# Side-chain replacements in a minibinder against an FCD domain-containing protein

The target is an FCD domain-containing protein from Nesterenkonia.

Target sequence: MTPAPGVRRYSGADYVYSTLREQIISLELPPGQRLRETALAQQMKVSRTPVREALSRLLSENLVEQGPTGGTFVTPLDLEDLRELYLIRSALESVSAREAAQHASPADLAEMADLLEQMERLLDRESETHRLGALLHDVIFRAAGIHRSDEMLRQIRGHLHRYRILSNQSASRREEAFAEHRHIVDAIASRDPDAAEQAIREHVMAAYQEVKAHLQARESAA

Starting minibinder: MTENQKIVKEGIKEKRREYYAEGIDPNGTELLKIWKEIKKEYPDYIKSNEELDEVFKAAGVVW

All structures and outcomes described here are computational predictions, and none has been checked by experiment.

## Round 1: p.Val62Ser

Replacing binder Val62 with serine makes predicted binding much weaker, so the starting design remains the baseline. The valine sits in the binder's C-terminal loop, resting against target His161, Arg164 and Ile165 while its backbone hydrogen-bonds to His161. The serine variant cannot be placed reliably on the target. A small polar side chain probably covers this partly hydrophobic patch too poorly to hold the tail down.

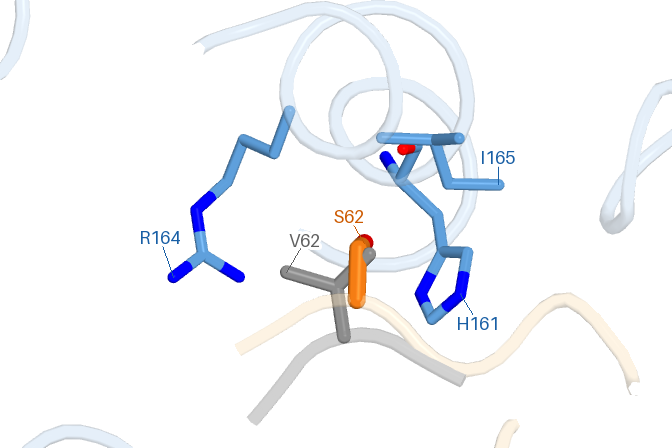
The p.Val62Ser variant laid onto the baseline pose, with the old side chain in gray, the new one in orange and target His161, Arg164 and Ile165 in blue. Dashes in these pictures mark polar contacts in a single prediction; a bond that most other predictions lack is treated as absent in the text.

## Round 2: p.Glu30Met + p.Trp63Asp

Predicted affinity falls sharply with this pair, and it is discarded. In the baseline, Glu30 on binder helix 2 forms a salt bridge with target Arg154, and the terminal Trp63 lies against target His130, Arg131 and Ala134. The variant has no dependable binding geometry. Methionine cannot make the salt bridge and aspartate lacks the broad indole surface, so either replacement could be responsible.

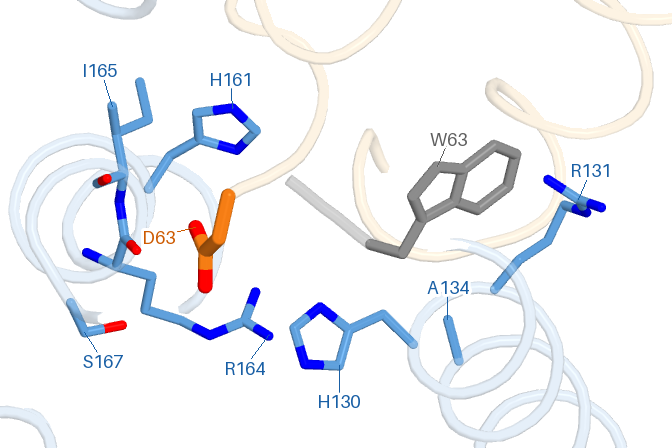
The p.Trp63Asp replacement overlaid on the baseline pose, near target His130, Arg131 and Ala134.

## Round 3: p.Val62Asp

With aspartate at binder position 62, predicted binding is far weaker and the baseline stands. One might expect a carboxylate to pair with target Arg164, but no convincing complex emerges. Taken with serine, this suggests that the patch formed by target His161, Arg164 and Ile165 needs nonpolar contact, which an opposite charge does not replace.

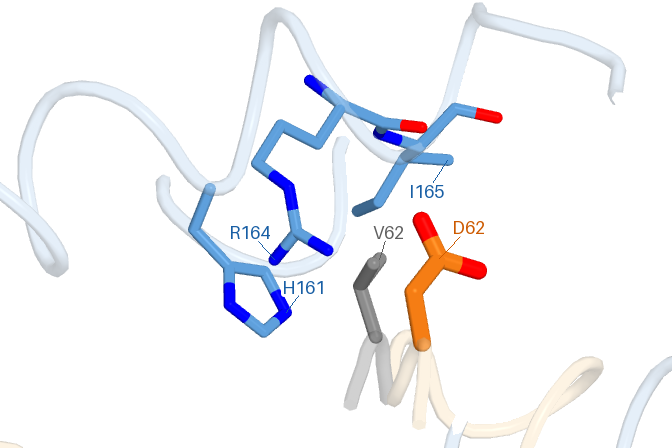
The p.Val62Asp replacement overlaid on the baseline pose, with target His161, Arg164 and Ile165.

## Round 4: p.Glu18Arg

Reversing the charge at binder position 18 makes predicted binding much stronger, and this variant becomes the baseline. Glu18, on helix 1, has no persistent contact with the target, and the arginine only grazes Tyr10 in a target loop. So light a touch hardly explains so large a gain. Altered electrostatics or a steadier helix may contribute, but that is conjecture.

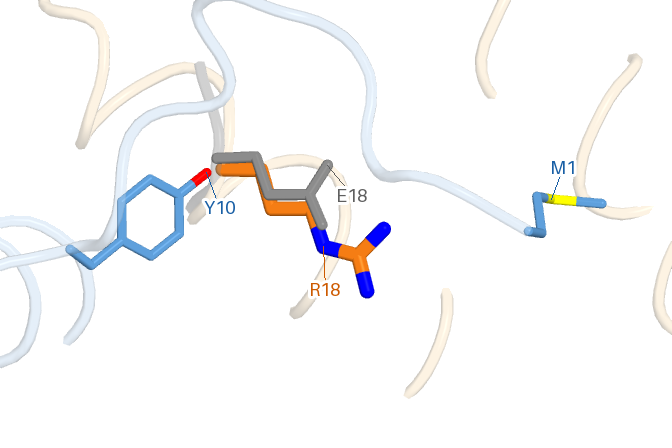
The p.Glu18Arg replacement with target Met1 and Tyr10.

## Round 5: p.Asn49Asp

Predicted affinity rises when binder Asn49 becomes aspartate, which joins Arg18 in the baseline. The asparagine, at the start of helix 3, brushes target Glu128, whereas the aspartate makes no lasting contact. The interface therefore offers no explanation. Aspartate often caps the N-terminal end of a helix well, so the benefit may lie within the binder.

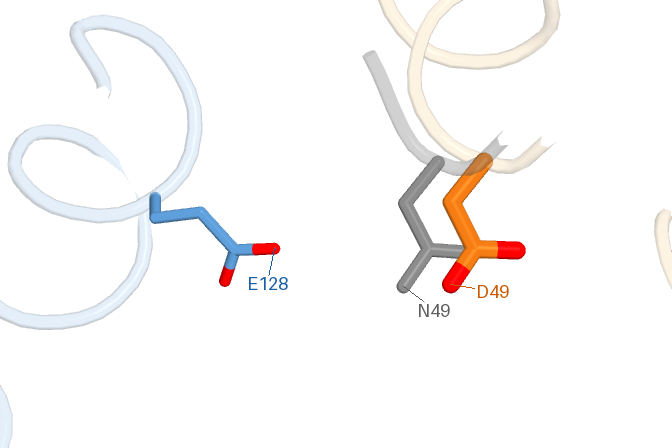
The p.Asn49Asp replacement with target Glu128.

## Round 6: p.Leu31Asp + p.Gly60Ser

Together these replacements leave predicted binding far weaker, and neither is kept. Binder Leu31, on helix 2, does not engage the target, while Gly60 in the C-terminal loop hydrogen-bonds through its backbone to target His161. The variant's position on the target is uncertain. A charge in place of leucine may disturb the binder's core, or serine may resist a backbone conformation that glycine adopts easily. This round cannot separate the two.

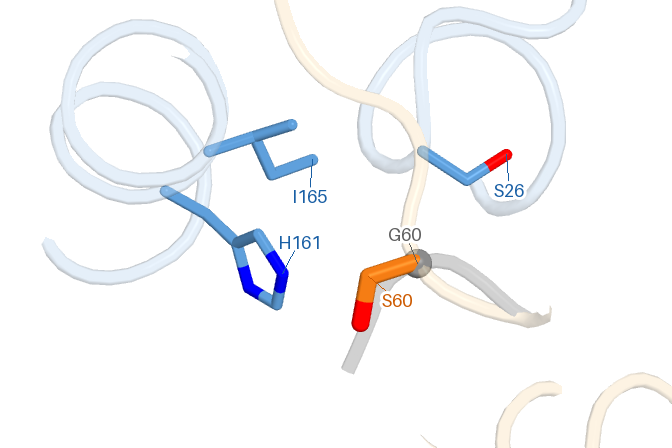
The p.Gly60Ser replacement overlaid on the baseline pose, with target Ser26, His161 and Ile165.

## Round 7: p.Glu50Ile

Isoleucine at binder position 50 brings a steep fall in predicted affinity and is rejected. Glu50, early in helix 3, forms a salt bridge with target Arg125 in this baseline, and the variant yields no trustworthy pose. Losing the charge pair may matter, although a branched hydrophobic residue could also be a poor fit for the first turn of the helix.

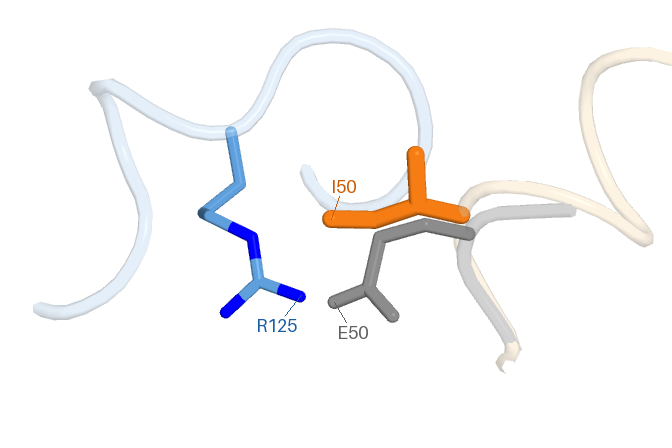
The p.Glu50Ile replacement overlaid on the baseline pose, with target Arg125.

## Round 8: p.Tyr20His

Predicted binding is much weaker with histidine in place of binder Tyr20, so the tyrosine stays. From helix 1, its ring lies across Ser18, Arg21 and Glu22 on a target helix. The histidine variant does not settle into a credible complex. Its smaller, more polar ring presumably covers that surface less well.

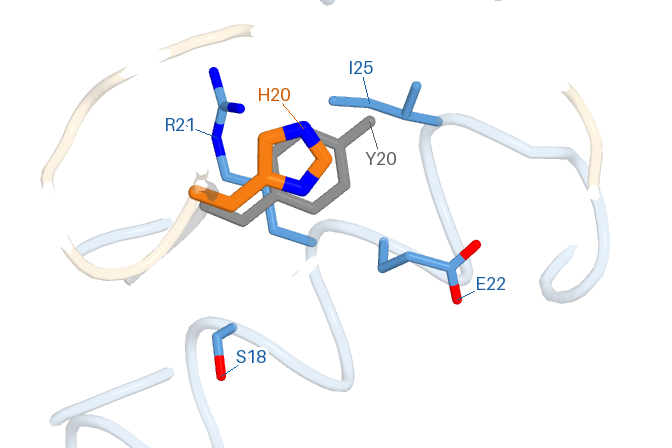
The p.Tyr20His replacement overlaid on the baseline pose, with target Ser18, Arg21, Glu22 and Ile25.

## Round 9: p.Ala59His

Exchanging binder Ala59 for histidine lowers predicted affinity greatly, leaving the baseline unchanged. The alanine, at the end of helix 3, makes only glancing contact with target Glu22 and Ser26. No reliable pose is available for the histidine variant, but crowding is a reasonable guess, since a methyl group that already reaches the target may leave little room for a ring.

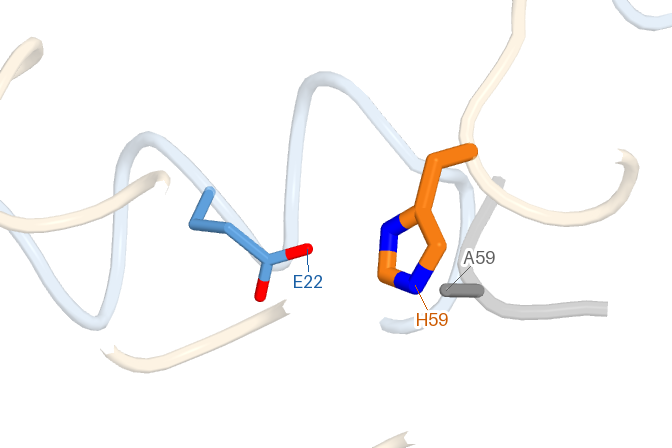
The p.Ala59His replacement overlaid on the baseline pose, with target Glu22.

## Round 10: p.Tyr20Phe + p.Pro26Ala

This combination gives far weaker predicted binding and is dropped. Binder Phe20 keeps the tyrosine's contacts with target Ser18, Arg21 and Glu22, and also reaches Ile25. Pro26, in the loop between binder helices 1 and 2, skims target Arg157, whereas alanine makes no regular contact.

The losses spread further. Binder Arg16 gives up its salt bridge to target Glu22, binder Asp25 no longer leans on target Arg157, and binder Thr29 loses its backbone hydrogen bond to target Asp138. That pattern would fit a loosened loop, but the missing tyrosine hydroxyl may also contribute.

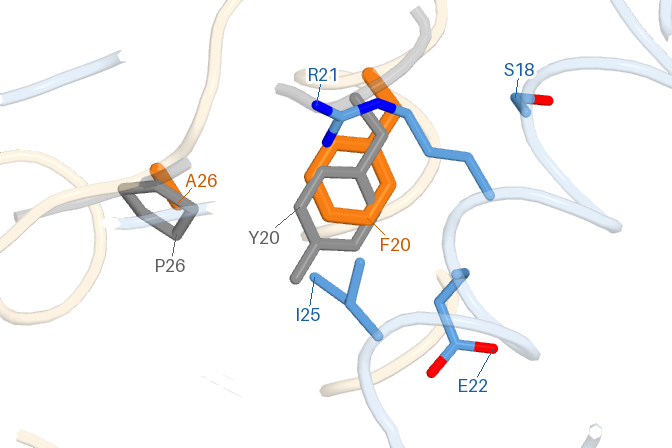
The p.Tyr20Phe + p.Pro26Ala variant with target Ser18, Arg21, Glu22 and Ile25.

## Round 11: p.Pro26Gly

On its own, glycine at binder position 26 causes a large fall in predicted affinity, and proline is retained. The variant cannot be positioned with any certainty. Proline's faint contact with target Arg157 seems too little to account for this. More likely its ring stiffens the loop that presents binder Asp25 and Thr29, which would also fit the alanine result in round 10.

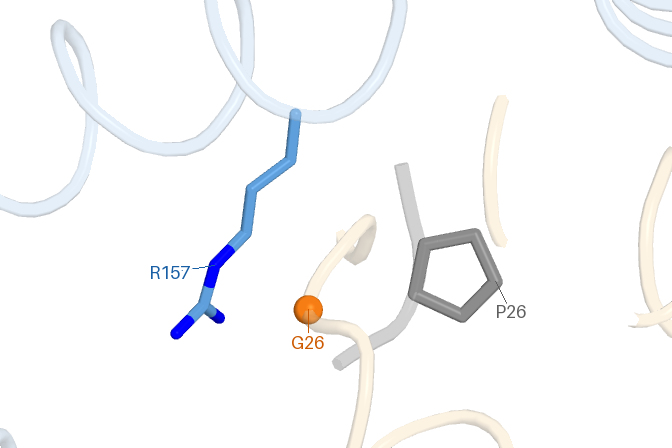
The p.Pro26Gly replacement with target Arg157.

## Round 12: p.Arg18Lys + p.Asp53Met

Predicted binding is much weaker after these two replacements, so the baseline holds. Binder Lys18 lacks the arginine's light touch on target Tyr10. On binder helix 3, Asp53 lies against target Ser127 and forms a salt bridge with Arg131, and methionine contacts both but without the charge pairing.

Elsewhere, binder Lys57 gains a salt bridge to target Glu126, and binder Asp25 trades its contact with target Arg157 for a backbone hydrogen bond to Arg154. These gains evidently do not compensate. The lost bridge to Arg131 is a plausible cause, but the lysine cannot be excluded.

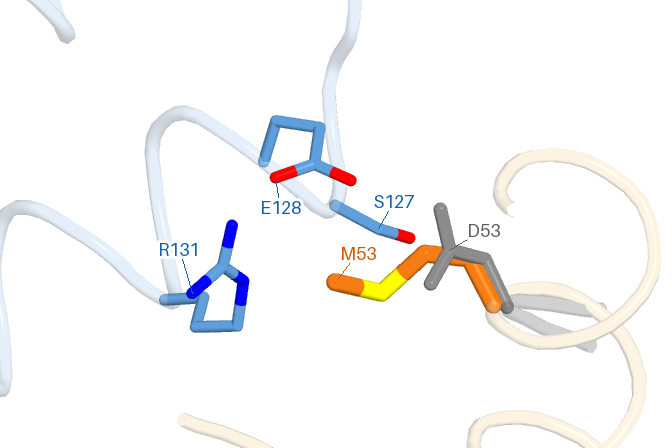
The p.Asp53Met replacement with target Ser127, Glu128 and Arg131.

## Round 13: p.Arg17Ile + p.Lys33Glu

With this pair, predicted affinity rises, and both replacements enter the baseline. Arg17 on binder helix 1 lies against target Ser18, Thr19 and Glu22 and forms a salt bridge with Glu22. Isoleucine keeps the same neighbors without the bridge. Binder position 33, on helix 2, stays clear of the target as either lysine or glutamate.

The salt bridge thus appears dispensable, perhaps because binder Lys13 and Arg16 also pair with target Glu22. The gain could come from compact nonpolar packing at 17, from the charge reversal at 33, or from both.

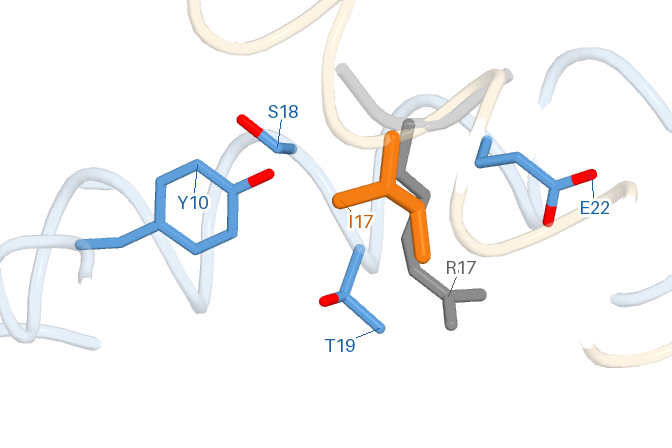
The p.Arg17Ile replacement with target Tyr10, Ser18, Thr19 and Glu22.

## Round 14: p.Lys13Arg

Arginine in place of binder Lys13 makes predicted binding weaker and is not adopted. From helix 1, both side chains lie against target Glu22 and form salt bridges with Glu22 and Glu28, but only lysine hydrogen-bonds to target Ser26. Affinity is predicted to fall even though binder Tyr20 now reaches target Ile25 and the backbone of binder Asp25 hydrogen-bonds to target Arg157. Lysine's compact ammonium group probably fits this polar cluster better than a flat guanidinium.

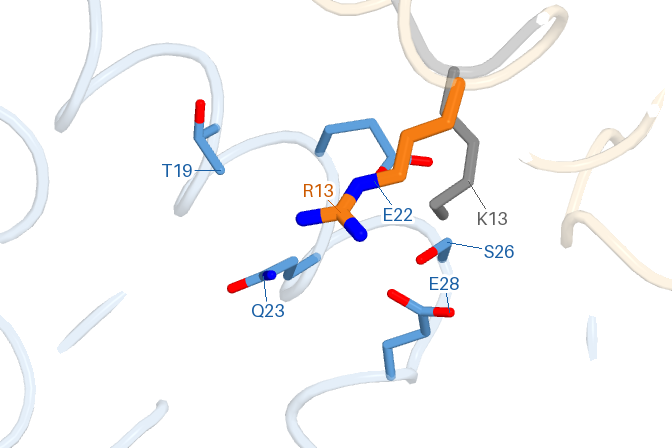
The p.Lys13Arg replacement with target Thr19, Glu22, Gln23, Ser26 and Glu28.

## Round 15: p.Glu50Trp

Predicted affinity falls with tryptophan at binder position 50, and the baseline keeps its glutamate. By now Glu50 has no consistent contact with the target, whereas the tryptophan rests against target Arg125, so the contacts do not explain the loss. Alongside isoleucine in round 7, this suggests that the start of helix 3 prefers an acidic or polar residue, even without a persistent salt bridge.

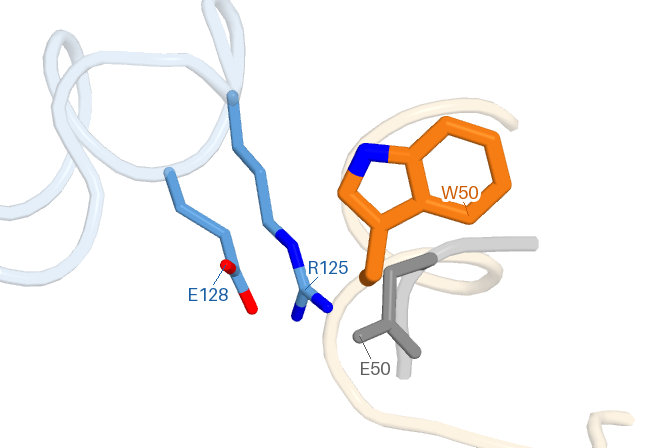
The p.Glu50Trp replacement with target Arg125 and Glu128.

## The final design

The best design is the baseline from round 13, carrying p.Arg17Ile + p.Glu18Arg + p.Lys33Glu + p.Asn49Asp. Its predicted binding is much stronger than that of the starting design, and its interface is modelled with confidence.

Final minibinder: MTENQKIVKEGIKEKRIRYYAEGIDPNGTELLEIWKEIKKEYPDYIKSDEELDEVFKAAGVVW

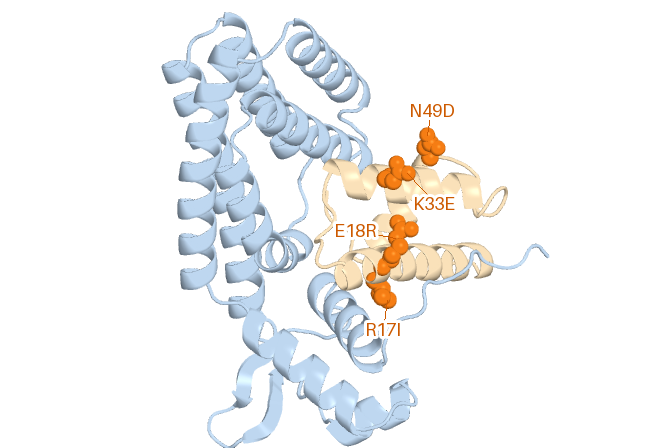
The final complex, with the target in pale blue, the binder in pale orange and the side chains that differ from the start as orange spheres.

## What this target wants from a binder

On binder helix 1, the predictions favor lysine at 13 for target Glu22, Ser26 and Glu28, and tyrosine at 20 across target Ser18, Arg21 and Glu22. Isoleucine is accommodated at 17, and arginine is preferred to glutamate at 18. At the C-terminus, they favor a nonpolar residue such as valine at 62 against target His161, Arg164 and Ile165. Gly60 and Trp63 are worth preserving, though each was changed only in a pair.

Between these regions, the modelled interface pairs binder Asp25, Glu30 and Asp53 with target Arg21, Arg154 and Arg131, respectively. Binder Thr29 hydrogen-bonds to target Asp138, while binder Leu32 and Trp35 cover target Leu135 and Arg131. None of these was varied alone.

Around the interface, the predictions favor proline at binder position 26, a small residue at 59 and acidic residues at 49 and 50. They argue against small polar side chains at 62, histidine at 20, added flexibility at 26, bulk at 59 and hydrophobic residues at 50.